# Editing a nanobody against a prohead protease

The target is a prohead protease from unclassified Eubacteriales, and the sequence used here may be just one domain of it. The binding site is a face of β-strands, bordered by a loop and a short helical stretch.

Target sequence: MNIKQIVNDTLSNDEQLTNLIGQNKIWFIKAPATENPFITFFIYDEYGKLYTDDIEEKTEYKVQVDIWSETDYTEIEERVVEVMENNNFTRASAQDFYEDDSNIYHKVLRYNYIKERGR

Starting nanobody (VHH), 124 residues: QVQLQQSGGGLVQAGGSLRLSCAASGRTDGVYTMGWFRQAPGKEREFVGGIISGVNITTYADSVRGRFTISRDDAKATVYLQMNSLKPEDTAVYYCATLFMPLLPKRAEDYDIWGQGTQVTVSS

Predicted complex (target, then binder):
């Protein structure tokens, strides 16, 4: 299973999260025309983490999860954090932005994920 | 590698309109944000506006809000800056720039790749 599918499944399979934001609200990079709140994600870096022998290696992925909402996103954020941490994502940073002309909050959550080869 | 090719610009009378284009080429599947900046003679580059690709979220500097509009044509990998009600103080070299993050920073140093620049001159 590739990292895109792992992130998508981690977020989309959580019933509490999908109850908060609705169905079909989690998108890789590009969201179609959809009502907020919604979530996008992307992988902004990947590199070899560990080489043992010349056969097995681990890859580290850097993942960004974006929450887009015109209103208070506190519950959504808290649930995303819990879901990601419970599925072996390690938090790297978090930042808040507000886009004045679109009247939308943008929460940026960044995670590290180590994937073993062939998994 | 991504390259940005700008077009449009020129001389226009105050009150007029121009449309600038910024076309991305190369490996564009990681282009997340396109920003527009301008630089008047003797001044630093200033943020004009930008768009976060994929979510179609825009923002504008106060000095151009309501007069300039940013749009995107995904099929052409091109972002446009429609400039209406132009004033002599809009005279500058206009630059597009991209950032491979879905963020809209207003500082020029936060952008990775830049277009070549396009002169816009607004006469009174």
């Amino acid at each position: 299973m590739n990292i895109k599918q792992i992130v998508n499944d981690t977020l989309s399979n959580d019933e509490q999260l999908t109850n908060l934001i609705g169905q079909n609200k989690i998108w890789f990079i590009k969201a179609p025309a959809t009502e907020n709140p919604f979530i996008t994600f992307f992988i902004y870096d990947e590199y070899g983490k560990l080489y043992t022998d010349d056969i097995e290696e681990k890859t580290e992925y850097k993942v960004q999860v974006d929450i887009w909402s015109e209103t208070d996103y506190t519950e959504i954020e808290e649930r995303v954090v819990e879901v990601m941490e419970n599925n072996n994502f390690t938090r790297a940073s978090a930042q808040d932005f507000y886009e004045d002309d679109s009247n939308i909050y943008h929460k940026v959550l960044r995670y590290n994920y180590i994937k073993e080869r062939g998994r | 590698q991504v390259q940005l090719q700008q077009s449009g610009g020129g001389l226009v009378q105050a009150g007029g309109s121009l449309r600038l284009s910024c076309a991305a080429s190369g490996r564009t599947d990681g282009v997340y944000t396109m920003g527009w900046f301008r630089q008047a003679p003797g001044k630093e580059r200033e943020f004009v506006g930008g768009i976060i690709s994929g979510v179609n979220i825009t923002t504008y500097a106060d000095s151009v809000r309501g007069r300039f509009t940013i749009s995107r044509d995904d099929a052409k990998a091109t972002v446009y800056l429609q400039m209406n009600s132009l004033k002599p103080e809009d005279t500058a070299v206009y630059y597009c720039a991209t950032l491979f993050m879905p963020l809209l920073p207003k500082r020029a140093e936060d952008y990775d790749i830049w277009g070549q620049g396009t002169q816009v001159t607004v006469s009174s």

Residues are numbered sequentially along each chain, without an antibody numbering scheme. All structures are predicted, and every effect on binding is a computational judgment of the modelled interface, with nothing measured.

At the start, the binder's CDR2 residues I52, V55 and I57 gather around target W68. From CDR3, M101 and P102 rest on target F42, L103 on target F97 and L104 on target E99. The binder's T59, Y60 and R65 make polar contacts with target D101.

## G54S + T59N

With G54S + T59N, the modelled interface improves greatly. Binder S54 keeps the glycine's backbone hydrogen bond to target A31 and adds packing against K30. At binder position 59, threonine's hydrogen bond to target D101 gives way to asparagine bonds with E99 and D100, while D101 stays in contact. The longer amide side chain plausibly suits this acidic stretch.

Elsewhere, binder P102 gains a backbone hydrogen bond to target H106, and binder K106 a salt bridge to target E99. The credit cannot be divided between the edits, and both carry forward in the best design so far.

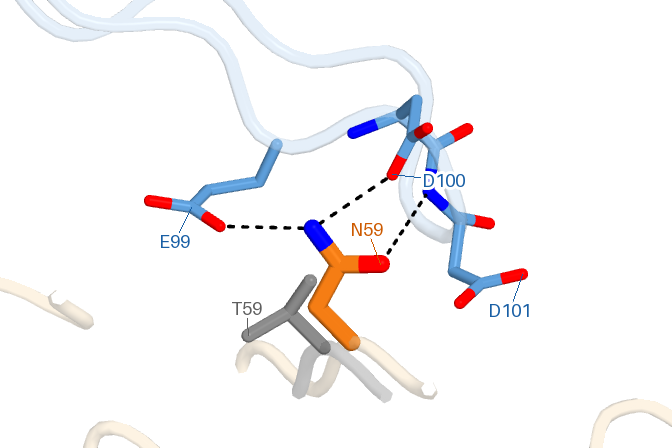
T59N beside target E99, D100 and D101, with the old side chain gray, the new one orange and target residues blue. Each close-up shows one of several predicted models, with close polar atoms joined by dashes; the description keeps to bonds found in a majority of the models.

## L103Y + R107S

The modelled interface deteriorates with L103Y + R107S. Binder Y103 lies on target F97 as leucine does, so the larger ring finds no new partner. Binder position 107 has no stable contact as either arginine or serine. These contacts do not explain the decline, and neither edit is kept.

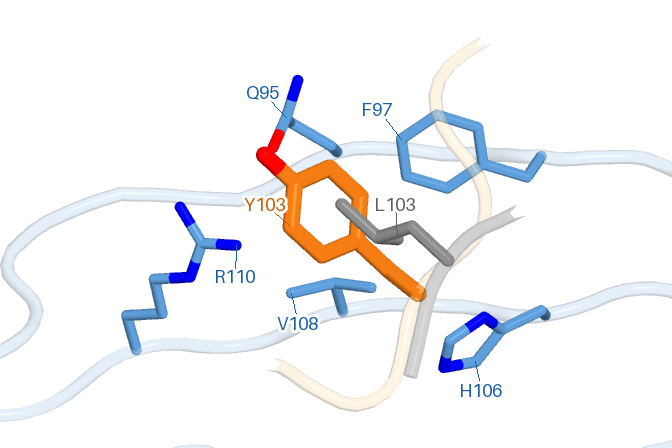
L103Y with target Q95, F97, H106, V108 and R110.

## G30I + L103Y + R107S

G30I + L103Y + R107S makes the modelled interface deteriorate relative to the best design so far. Binder G30 only grazes target I29, and isoleucine makes no lasting contact. Binder Y103 stays on target F97, with S107 still unengaged.

Around them, binder Y32 replaces V31 against target I29 and F42, suggesting that CDR1 shifts. Binder I57 gains target S102, but N59 loses its hydrogen bond to target D100. The edits are dropped.

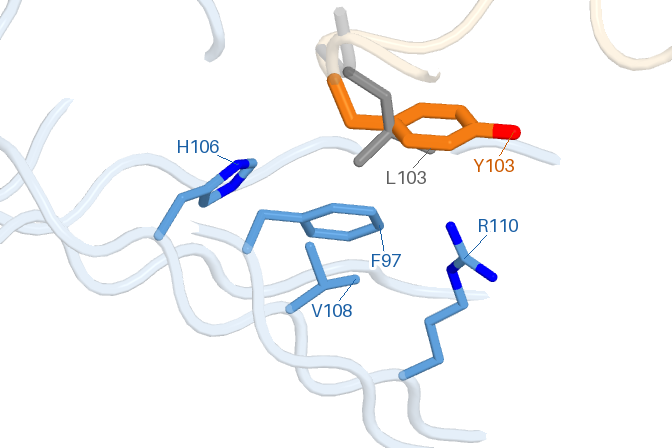
L103Y among target F97, H106, V108 and R110.

## S54G + P102Q + L103I

After S54G + P102Q + L103I, the modelled interface deteriorates. Glycine at binder position 54 keeps the backbone bond to target A31 but gives up K30. Binder P102 nestles among target F42, Q64, W68 and H106, whereas glutamine retains only the F42 packing and the backbone bond to H106. Binder I103 still meets target F97.

A compact, rigid proline probably fills this largely aromatic recess better than a flexible polar chain, though the other edits may also contribute. None carries forward.

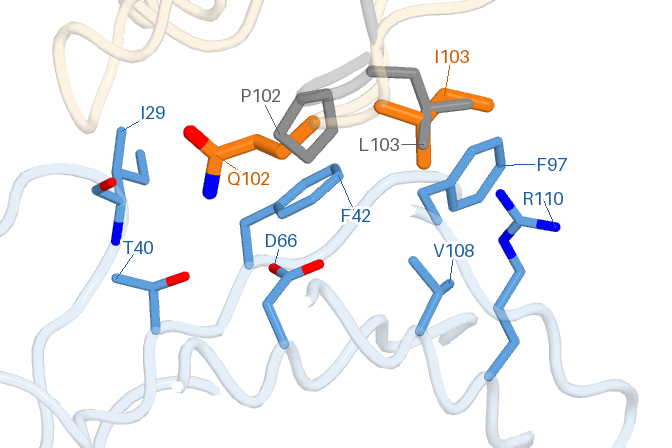
P102Q and L103I with target I29, T40, F42, D66, F97, V108 and R110.

## V55Y + N59Y + P102L

The combination V55Y + N59Y + P102L causes the modelled interface to deteriorate sharply. The binder can no longer be placed reliably, so only the old contacts are informative: V55 against target F38 and W68, N59 along the acidic stretch, and P102 in its recess. Each replacement is bulkier, which makes crowding a reasonable guess. The best design so far stands.

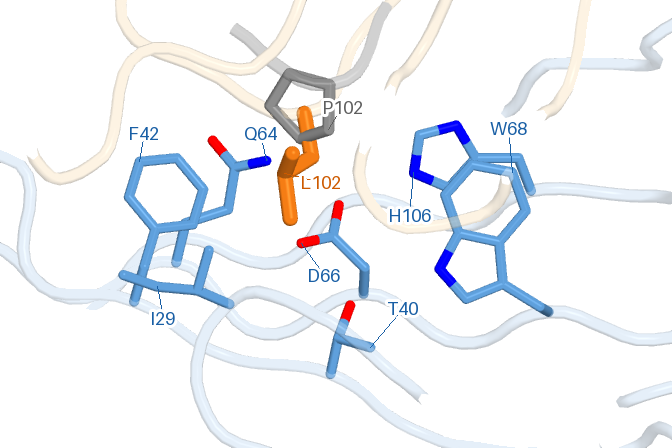
P102L with target I29, T40, F42, Q64, D66, W68 and H106.

## G30I + L103Y

With G30I + L103Y, the modelled interface deteriorates. Binder I30 has no stable partner, and Y103 remains on target F97. Once more, binder Y32 takes over from V31, I57 reaches target S102, and N59 loses its bond to target D100. Both the rearrangement and the decline therefore occur without R107S. The pair is discarded.

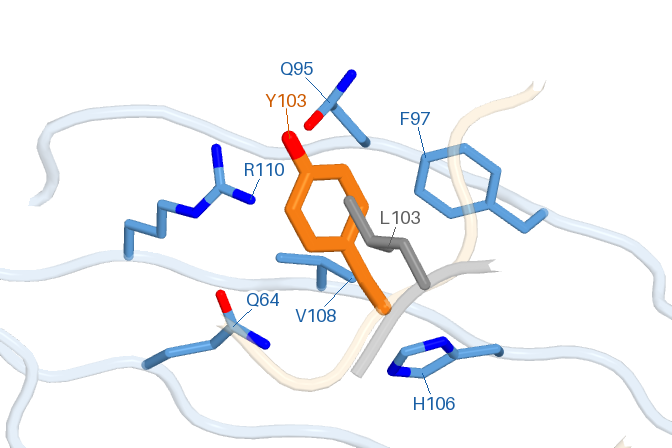
L103Y near target Q64, Q95, F97, H106, V108 and R110.

## V31R + V55I + L104M

V31R + V55I + L104M leads the modelled interface to deteriorate severely, leaving the binder's position uncertain. Before the edits, binder V31 lies on target I29 and F42, V55 on target F38 and W68, and L104 on target E99. Putting charged arginine against a hydrophobic patch is the most obvious chemical mismatch, but the two conservative changes cannot be cleared. All three are left behind.

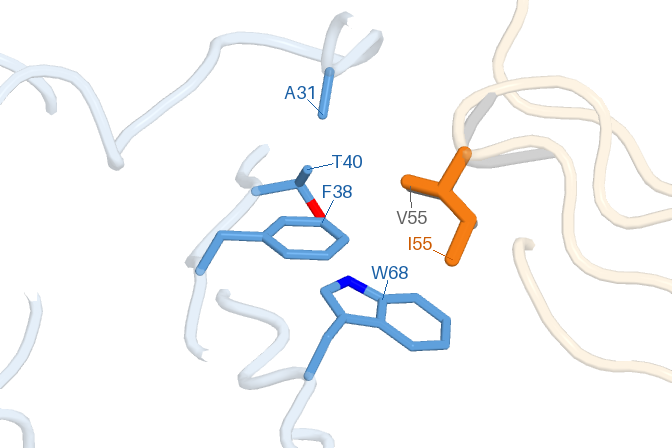
V55I beside target A31, F38, T40 and W68.

## T58Y + L99P

The modelled interface deteriorates greatly under T58Y + L99P. Binder Y58 preserves threonine's backbone hydrogen bond to target S102, but its ring adds nothing. Binder position 99 makes no stable contact before or after, although proline could reshape CDR3.

Binder V31 leaves target I29 and F42, and Y32 picks up only I29. Binder I57 gains target S102, while N59 loses its bond to target D100. The reduced cover on F42 may account for part of the decline. The pair is not adopted.

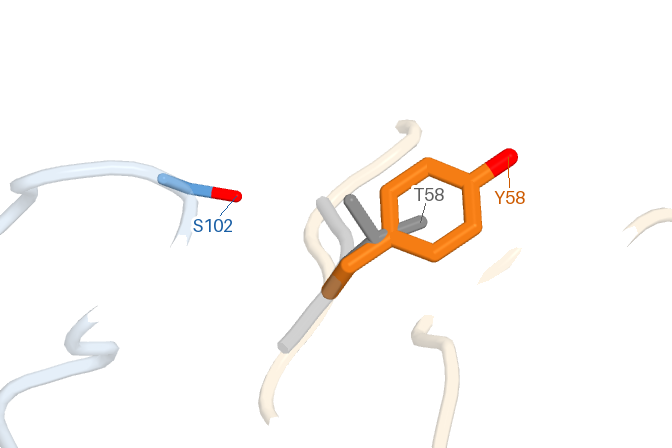
T58Y next to target S102.

## S54W + V55E + T58A

Following S54W + V55E + T58A, the modelled interface deteriorates badly, and no dependable binding arrangement emerges. Tryptophan may be too large where binder S54 meets target K30 and A31. Glutamate brings a charge to where binder V55 contacts the rings of target F38 and W68. Alanine could in principle keep binder T58's backbone bond to target S102. The individual effects are unresolved, and the edits are dropped.

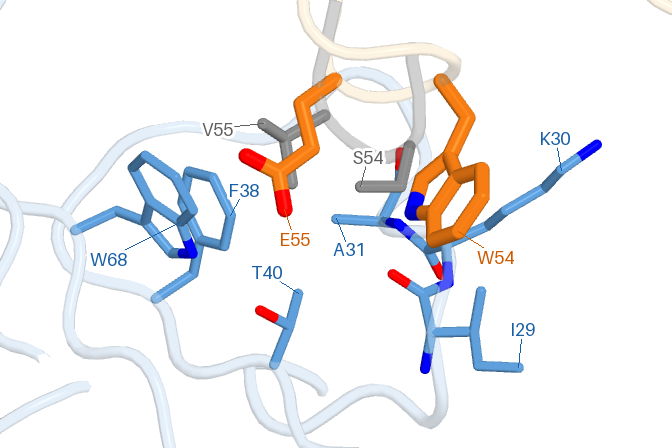
S54W and V55E, laid onto the earlier design's pose, with target I29, K30, A31, F38, T40 and W68.

## T58Y + L99P + L103Y

T58Y + L99P + L103Y improves the modelled interface. Binder Y58 keeps the backbone bond to target S102, and now also packs against D101 and hydrogen-bonds to its backbone. Binder Y103 extends beyond target F97 to V108, while P99 still has no stable contact. Binder Y32 replaces V31 on both target I29 and F42, and I57 gains target S102, although N59 loses a bond to target D100.

L103Y is the only difference from the much poorer T58Y + L99P design, so tyrosine helps in this setting, despite appearing in earlier declines. One interpretation is that the accompanying edits position CDR3 so that the ring can reach target V108. All three carry forward in the new best design so far.

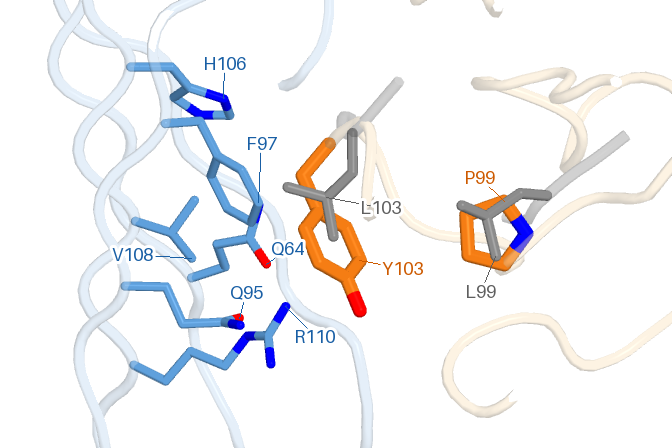
L103Y and L99P with target Q64, Q95, F97, H106, V108 and R110.

## Y58T + N59T + Y103I

With Y58T + N59T + Y103I, the modelled interface deteriorates. Binder T58 merely brushes target D101 and S102. In the best design so far, binder N59 bonds to target E99 and the Y98 backbone and packs on E99 and D100, while threonine keeps only the E99 bond. Binder I103 holds target F97 but loses V108.

Binder I57 also lets go of target S102, M101 of target R110, and R65 of its salt bridge with target D100. The smaller side chains appear to leave the site less well covered, and they are not kept.

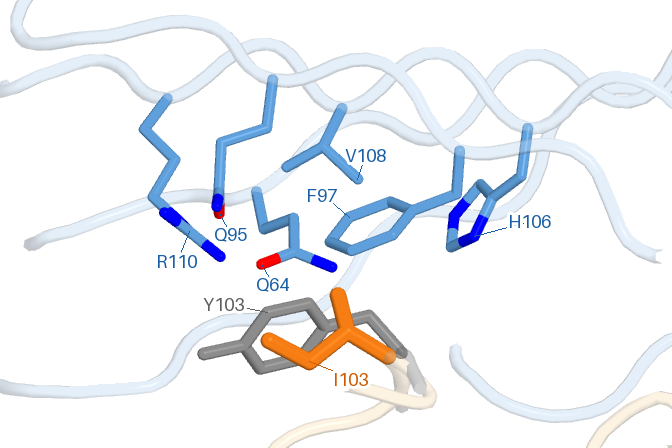
Y103I with target Q64, Q95, F97, H106, V108 and R110.

## Y32N + N59K

Y32N + N59K makes the modelled interface deteriorate steeply, with no trustworthy placement of the binder. Asparagine removes the ring that binder Y32 sets against target I29 and F42. Lysine at binder position 59 looks complementary to target E99 and D100, but cannot reproduce the geometry of an amide that both donates and accepts hydrogen bonds. Either change could be responsible, and both are discarded.

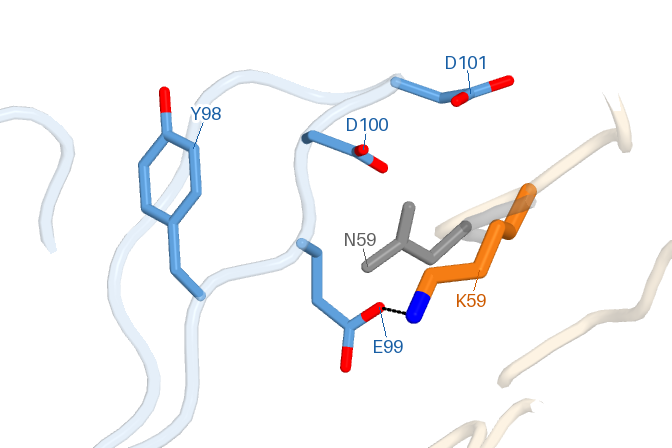
N59K beside target Y98, E99, D100 and D101.

## Y32W + Y58R

The modelled interface deteriorates strongly with Y32W + Y58R. Binder W32 fails to keep tyrosine's contacts with target I29 and F42, and binder M101 also loses F42. Binder R58 only skims target D101 and S102, forming no salt bridge in place of tyrosine's packing and hydrogen bonds. Fit seems to matter more here than simply being aromatic or oppositely charged. The best design so far is unchanged.

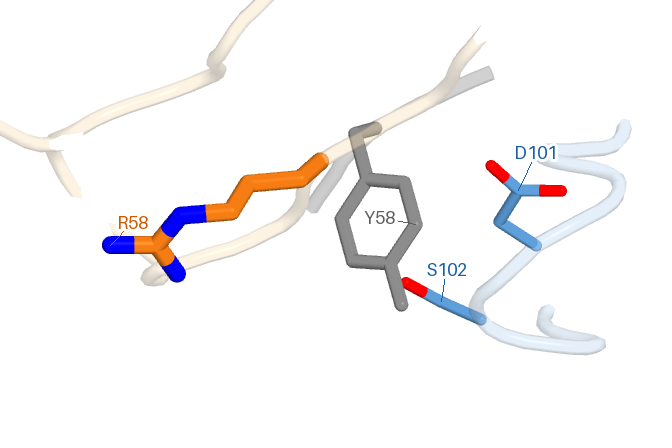
Y58R with target D101 and S102.

## S54K + Y103R

Under S54K + Y103R, the modelled interface deteriorates drastically, and the binder's placement is unresolved. Binder S54 by now rests against target I29 and K30, so lysine would bring like charges together. Arginine replaces the binder's Y103 ring on hydrophobic target F97 and V108, near positively charged R110. Repulsion and lost packing are both plausible causes, and neither edit stays.

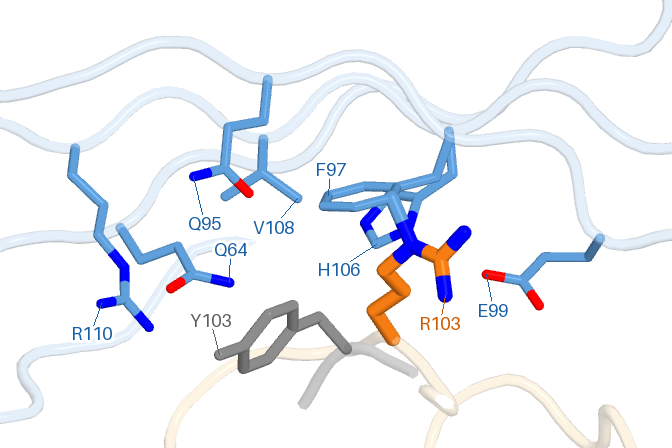
Y103R among target Q64, Q95, F97, E99, H106, V108 and R110.

## S53L + Y58W + R107S

With S53L + Y58W + R107S, the modelled interface improves. Binder W58 keeps the packing on target D101 and the backbone bond to S102. It loses tyrosine's bond to the D101 backbone, but gains a backbone-to-backbone bond with S102, perhaps because the broad indole seats CDR2 more closely.

Binder positions 53 and 107 have no stable target contact before or after. W58 is thus the visible change, though indirect help from the others remains possible. All three edits enter the best design so far.

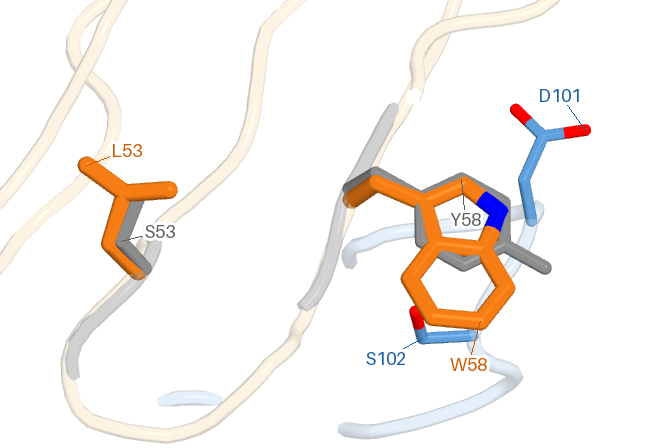
Y58W and S53L with target D101 and S102.

## W58T + N59T + P105A

W58T + N59T + P105A causes the modelled interface to deteriorate heavily. Binder T58 retains a backbone bond to target S102, but loses the backbone-to-backbone bond and the D101 packing. Binder T59 bonds to target D101, giving up asparagine's network across Y98, E99 and D100. Binder A105 loses proline's faint contact with target F97.

Binder I57 also leaves target S102, R65 loses its salt bridge to target D100, and P102 its backbone bond to target Q64. Both designs that restore the two threonines decline, which suggests that the aromatic and asparagine pair matters, although each includes a third edit. These edits are not retained.

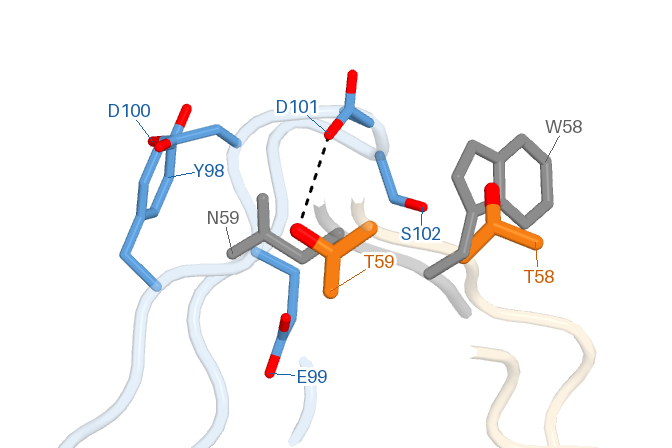
N59T and W58T with target Y98, E99, D100, D101 and S102.

## What the predictions favor

The best design overall carries S53L + G54S + T58W + T59N + L99P + L103Y + R107S relative to the start. Its modelled interface is greatly improved and confidently predicted.

Final sequence: QVQLQQSGGGLVQAGGSLRLSCAASGRTDGVYTMGWFRQAPGKEREFVGGIILSVNIWNYADSVRGRFTISRDDAKATVYLQMNSLKPEDTAVYYCATPFMPYLPKSAEDYDIWGQGTQVTVSS

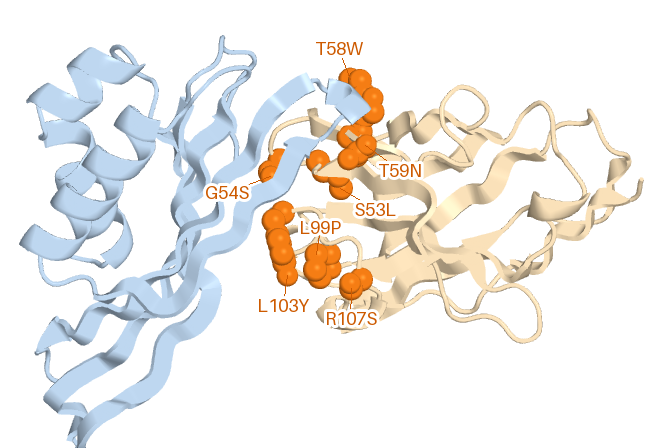
The whole final complex, with the target pale blue, the binder pale orange and side chains that differ from the start as orange spheres.

Along the target's Y98 to S102 stretch, the predictions favor a large aromatic at binder position 58 and asparagine at 59. Binder Y60 and R65 support these at target D101, R65 also pairs with D100, and binder K106 forms a salt bridge with target E99.

On the strands, they favor hydrophobic packing: binder I52, V55 and I57 on target W68, and binder M101 and compact P102 on target F42. Tyrosine at binder position 103 is favored where it spans target F97 and V108, as it does in the designs combining it with P99 and an aromatic at 58. At the target's I29 and K30 loop, the favored binder residues are a small serine at 54 and tyrosine at 32, which also covers target F42.

The predictions disfavor designs with charged residues at binder positions 31, 54, 55 or 103, or with bulkier replacements at 55 and 102. Designs offering arginine at 58 or lysine at 59 to the acidic stretch also fare poorly. Because every design changes several residues, these preferences are best read as applying to combinations.